Side-chain replacements in a minibinder against a HigA antidote protein

The target was an addiction module antidote protein of the HigA family, from Verrucomicrobiae.

Target sequence: MNLKTNPAAGLIHDELEARGIAASRAAEGMHIPRSRLSDIFGGRKGVSVDTALRIERYLGISASLLMRLQADFDLSKATREKGAELKRTIKPLTV

Starting binder sequence: MKEEEKLSLLYRIAIFLFRDAMSEDGKDKEIKEEDEEELKKARKKAKNLREFKEYYKDIFEKIYERLGGSDIAKLFLNYFKEFVEFDEKQ

All structures and binding changes described here were computed predictions, not laboratory measurements.

Round 1. Within the binder, the I13T replacement increased predicted affinity for the target. Ile13, on the binder's first helix, had rested against target Leu65, whereas Thr13 lay against target Leu11. Threonine is branched like isoleucine but smaller and more polar, and its compact shape may have fitted better beside these leucines. This variant became the working design.

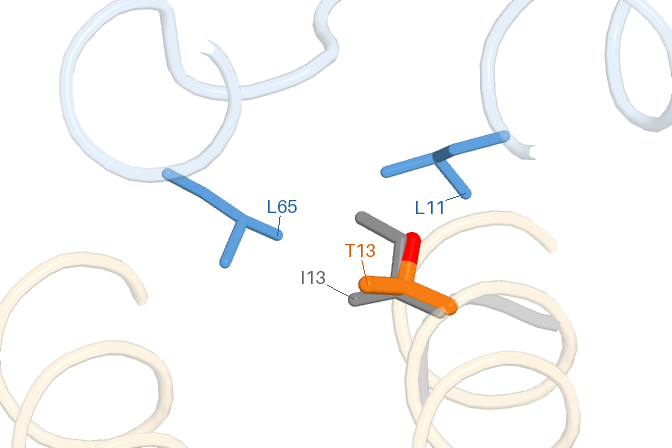
I13T beside target Leu11 and Leu65, with the old side chain in gray, the new one in orange and target residues in blue. These views use one predicted model apiece and draw its polar contacts as dashes; a bond that most other predictions lack is treated as absent in the text.

Round 2. M22I+Y79F weakened predicted binding. Binder position 22, on helix 1, made no lasting target contact as either residue. On helix 4, Tyr79 had leaned on target Leu65, but Phe79 found no consistent partner. Binder Glu82 also lost its hydrogen bond to target Ser64, while binder Glu24 reached target Leu3. The losses along helix 4 may have mattered, but neither replacement could be blamed alone. Both were dropped.

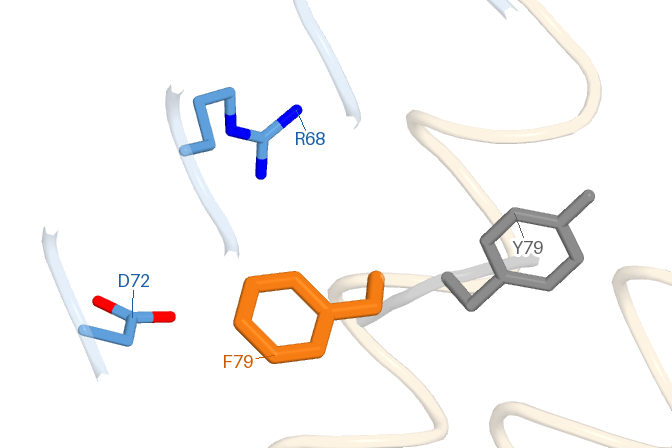
Y79F near target Arg68 and Asp72, with the old binder superimposed on the new pose.

Round 3. With F16V made, binding was expected to be far poorer. The ring of Phe16, on binder helix 1, had covered target Pro7, Gly10 and Leu11, and without it the binder could not be placed reliably. Glycine has no side chain and leaves room on a helix for a flat ring to lie. Valine was probably too short to fill that space, and Phe16 stayed.

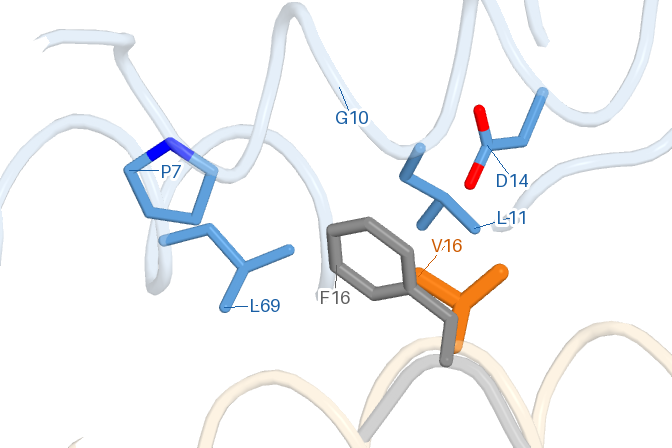
F16V overlaid on the earlier pose, with target Pro7, Gly10, Leu11 and Asp14.

Round 4. The computed verdict on R12K was greatly reduced binding. Arg12, on binder helix 1, had formed a salt bridge with target Glu15 and touched target Ala18, despite the nearby positive charge of target Arg19. Lysine preserved the charge, yet the variant had no dependable binding arrangement. Arginine's longer reach and broad hydrogen-bonding tip therefore seemed important, and it was retained.

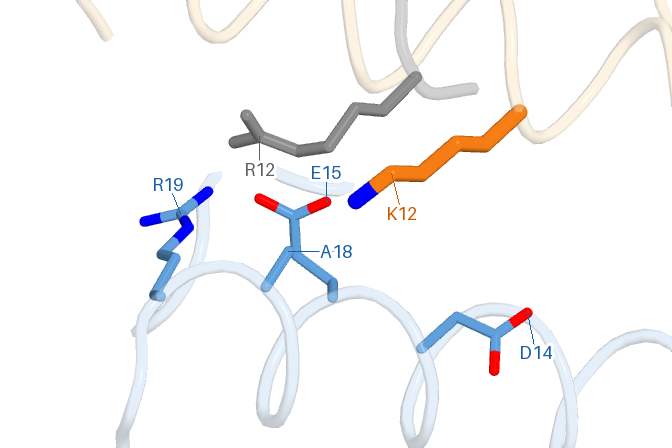
R12K with target Asp14, Glu15, Ala18 and Arg19.

Round 5. According to the prediction, the L9D+N78Q variant bound far worse than the working design. Binder Leu9, on helix 1, had nestled against target Glu15, Gly60 and Ile61, while Asn78, on binder helix 4, had only grazed target Arg68. The variant's placement was uncertain. Trading a hydrophobic side chain for a negative charge beside Glu15 was a plausible cause, although the pair did not isolate it. Neither replacement was kept.

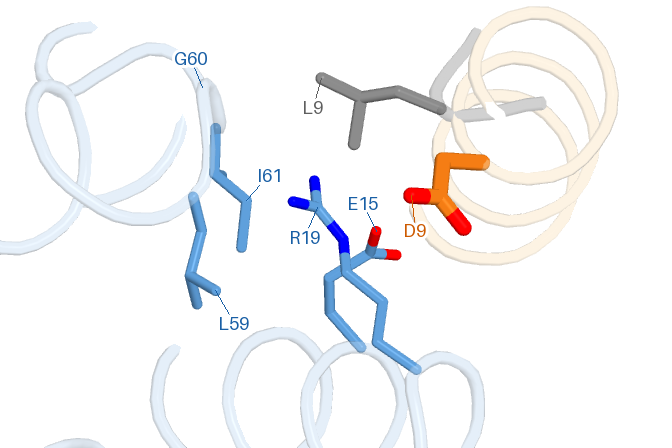
L9D overlaid on the earlier pose, with target Glu15, Arg19, Leu59, Gly60 and Ile61.

Round 6. Set against the working design, F16L+K27Y was far inferior in modelled binding. Lys27 sat in a binder loop with no regular target partner, whereas binder Phe16 had covered the patch around target Gly10. No trustworthy complex emerged. As with valine, a hydrophobic side chain lacking the flat ring may have been inadequate, though K27Y could also have contributed. The pair was discarded.

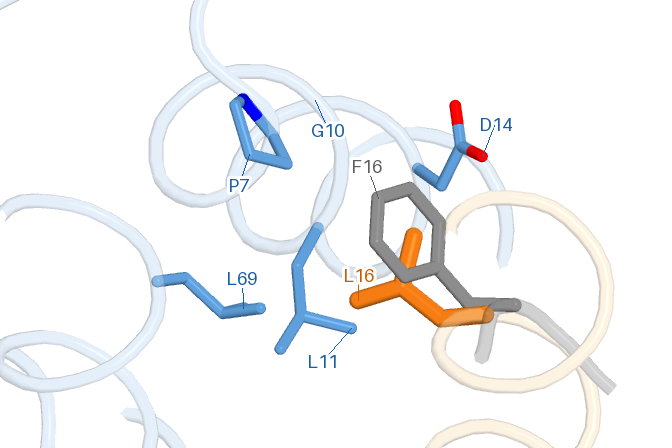
F16L overlaid on the earlier pose, with target Pro7, Gly10, Leu11 and Asp14.

Round 7. The R12N change sharply decreased the binder's predicted affinity and left its position on the target unresolved. Asparagine is short and neutral, so it could not reproduce the salt bridge to target Glu15. Together with the lysine result, this suggested that the site favored a positive charge delivered with arginine's particular geometry. Arg12 remained.

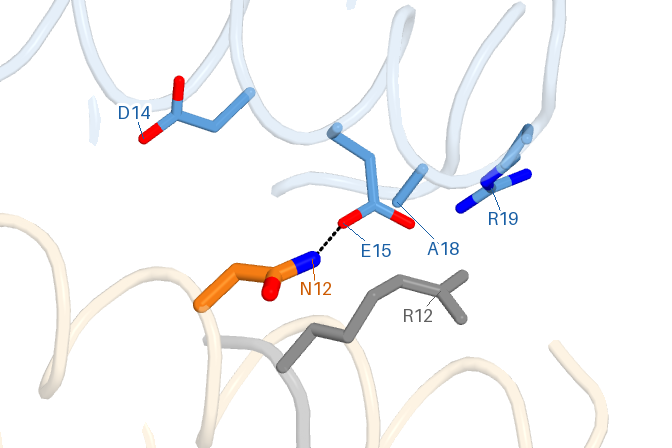
R12N with target Asp14, Glu15, Ala18 and Arg19.

Round 8. D25G had no appreciable effect on predicted binding. Asp25, near the end of binder helix 1, had hydrogen-bonded to the backbone of target Asn2, and glycine offered no persistent contact in its place. A lone bond to a chain end may have been worth little, since termini are often mobile and water competes for them. The working design kept Asp25.

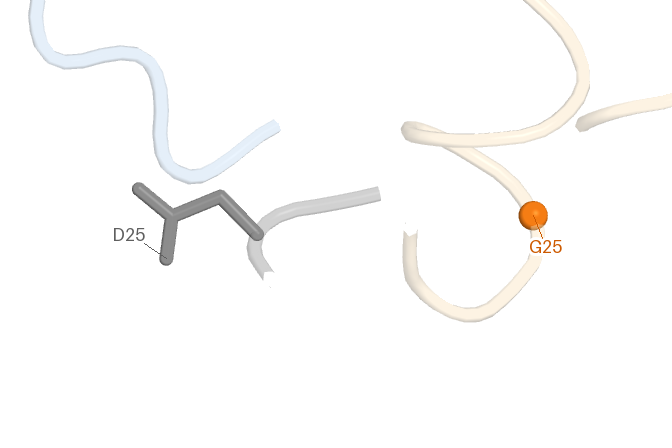
D25G with the old binder superimposed on the new pose and no target residue close enough to draw.

Round 9. With F16Y in place, binding was predicted to be poorer. Tyrosine preserved the ring that had lain over target Pro7, Gly10 and Leu11, but the resulting complex was too uncertain for its contacts to be read. Its added hydroxyl may have been too bulky or polar for that patch. The setback was smaller than with valine, consistent with some value in the ring itself, and Phe16 was retained.

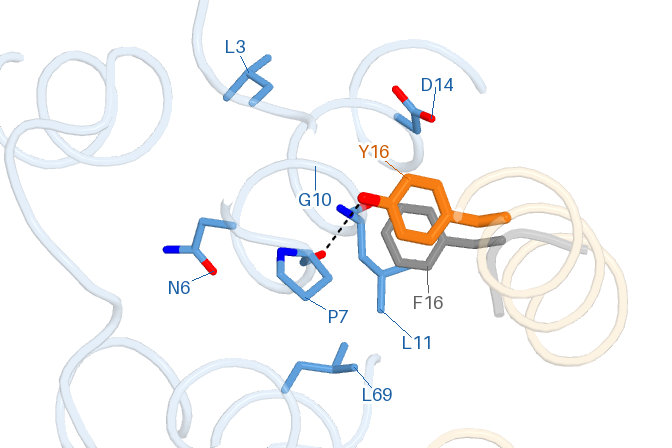
F16Y among target residues including Pro7, Gly10, Leu11, Asp14 and Leu69.

Round 10. The predicted verdict on E24Q was improved binding. Glu24, late in binder helix 1, had merely brushed target Asn2. Gln24 lay against target Leu3 and hydrogen-bonded to the backbone of target Lys4 and Thr5, as well as the Thr5 side chain. An amide can both donate and accept hydrogen bonds, whereas a carboxylate only accepts, which probably suited this loop. Elsewhere, binder Leu75 reached target Met1, and binder Glu82 gained packing and a backbone hydrogen bond with target Leu65. Binder Arg12 and Tyr79 lost touch with target Ala18 and Leu65, respectively. E24Q joined I13T in the working design.

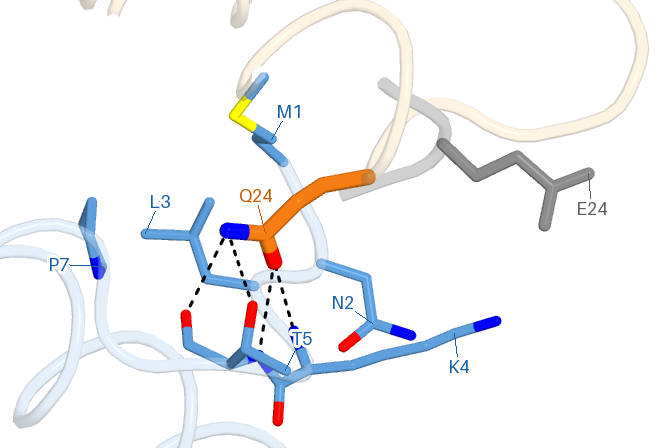
E24Q beside target Met1, Asn2, Leu3, Lys4, Thr5 and Pro7.

Round 11. According to the prediction, the Y79F variant bound about as well as the working design. Binder Tyr79 had by now been touching target Leu69 and hydrogen-bonding to target Asp72. Phe79 gave up that bond but lay against target Arg68, Leu69 and Asp72, while binder Glu82 lost contacts with target Ser64 and Leu65. The hydroxyl seemed dispensable in this setting, perhaps because ring packing compensated. The replacement was not adopted.

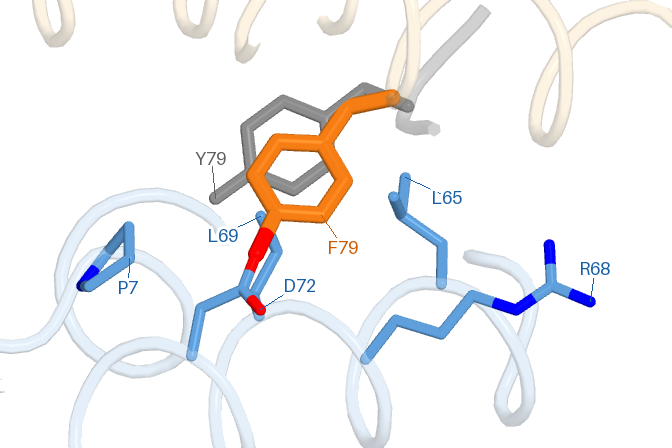
Y79F with target Pro7, Leu65, Arg68, Leu69 and Asp72.

Round 12. Compared with the working design, L75I+N78D was far superior in modelled binding. On binder helix 4, Leu75 had touched target Met1 and Asp72, whereas Ile75 settled against target Arg68, Leu69 and Asp72. Binder Asn78 had lacked a stable partner, and Asp78 just reached target Arg68. A better fit against the target helix and attraction between opposite charges may both have helped, but their shares could not be separated. The binder also shifted, bringing its Ile72 onto target Pro7, its Tyr79 onto target Ser62 and its Asp71 near the similarly charged target Asp72. Binder Phe16 and Tyr79 left target Pro7 and Leu69, respectively, and binder Glu82 lost its hydrogen bond to target Ser64. Both replacements were carried forward.

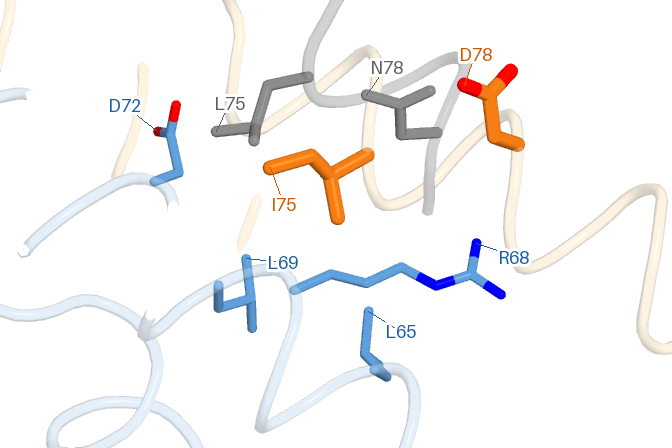
L75I+N78D near target Leu65, Arg68, Leu69 and Asp72, with the old binder superimposed on the new pose.

Round 13. The E36L+Y79F change decreased the binder's predicted affinity. Position 36, on binder helix 2, had no sustained target contact before or after. Tyr79 had spanned target Ser62 and Leu65, but Phe79 kept only Leu65. As the binder moved, its Leu17 left target Leu69, its Phe16 replaced its Ile72 against target Pro7, its Ile75 reached target Leu3 and its Asp71 bonded to target Ser76. The hydroxyl may have mattered more since round 12, or Leu36 may have acted indirectly. Neither replacement was kept.

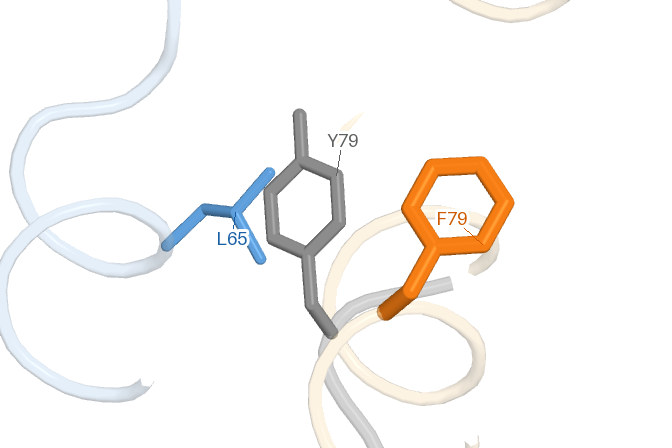
Y79F beside target Leu65, with the old binder superimposed on the new pose.

Round 14. L7I+D71S left predicted binding essentially unchanged. Neither residue at binder position 7, on helix 1, engaged the target consistently. On helix 4, Ser71 made a hydrogen bond to target Asp72, where Asp71 had presented a like charge. That exchange looked chemically favorable, so the contacts did not explain the lack of gain. The working design stood.

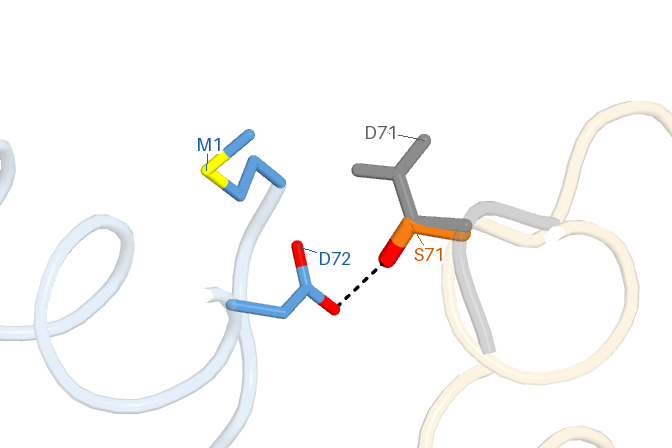
D71S with target Met1 and Asp72.

Round 15. With F86A made, binding was expected to be comparable. In the starting design, Phe86 on binder helix 4 had rested on target Gly60, Ile61 and Ser62, but by this round it had no lasting contact, and neither did alanine. The ring apparently no longer contributed much to the interface. The replacement was not carried forward.

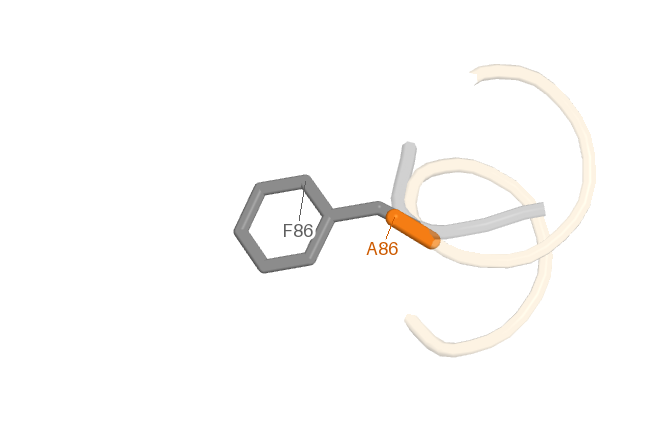
F86A, with no target residue close enough to draw.

Round 16. The computed verdict on I75T was roughly unchanged binding. Like isoleucine, binder Thr75 lay against target Arg68 and Leu69, but it met target Asp72 with a hydrogen bond instead of packing. Binder Asp71 also no longer sat close to that target aspartate. Both isoleucine and threonine branch at the first side-chain carbon, so shape may have counted for more than hydrophobicity here. Ile75 stayed.

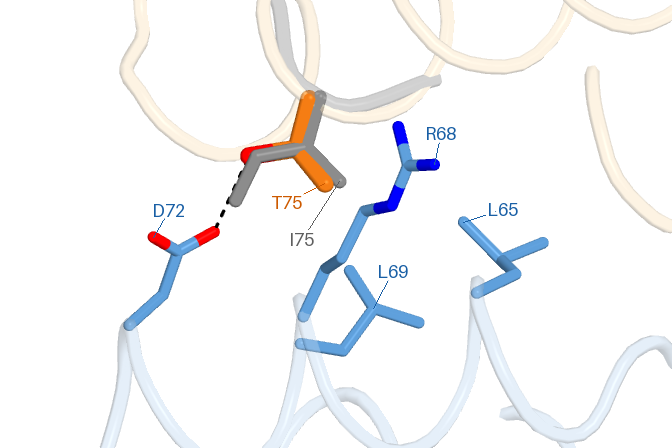
I75T with target Leu65, Arg68, Leu69 and Asp72.

The best design overall came from round 12. It carried I13T+E24Q+L75I+N78D, had a confidently modelled interface and was predicted to bind far better than the starting binder.

Final binder sequence: MKEEEKLSLLYRTAIFLFRDAMSQDGKDKEIKEEDEEELKKARKKAKNLREFKEYYKDIFEKIYERLGGSDIAKIFLDYFKEFVEFDEKQ

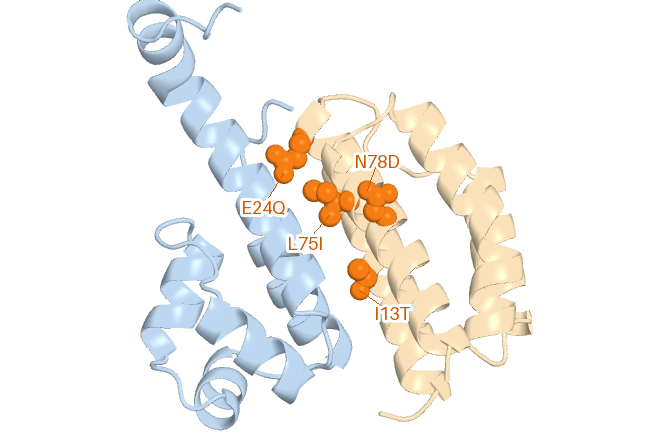
The whole final complex, with the target in pale blue, the binder in pale orange and side chains that differ from the start as orange spheres.

Taken together, the predictions favored a binder that met this target with helices 1 and 4. On helix 1, the clearest preferences were arginine at 12, paired with target Glu15, and phenylalanine at 16, lying over target Gly10, Leu11 and Asp14. Compact threonine at 13 suited target Leu11, and glutamine at 24 supplied an amide for the target's N-terminal loop. Hydrophobic leucine at 9 appeared useful beside target Gly60 and Ile61, though the evidence came from a paired replacement.

On helix 4, the predictions favored Ile75 together with Asp78, facing the target surface around Arg68, with threonine an acceptable branched alternative at 75. Binder Tyr79 against target Ser62 and Leu65, and a salt bridge from binder Glu82 to target Arg68, extended that face, although position 82 was never varied. Binder positions 25, 71 and 86 tolerated the replacements tried.

The predictions argued against shortening binder Arg12, even with its charge preserved, and against removing the ring of Phe16 or adding a hydroxyl to it. Less certainly, they disfavored an acid at binder position 9 and the loss of the Tyr79 hydroxyl in the final arrangement.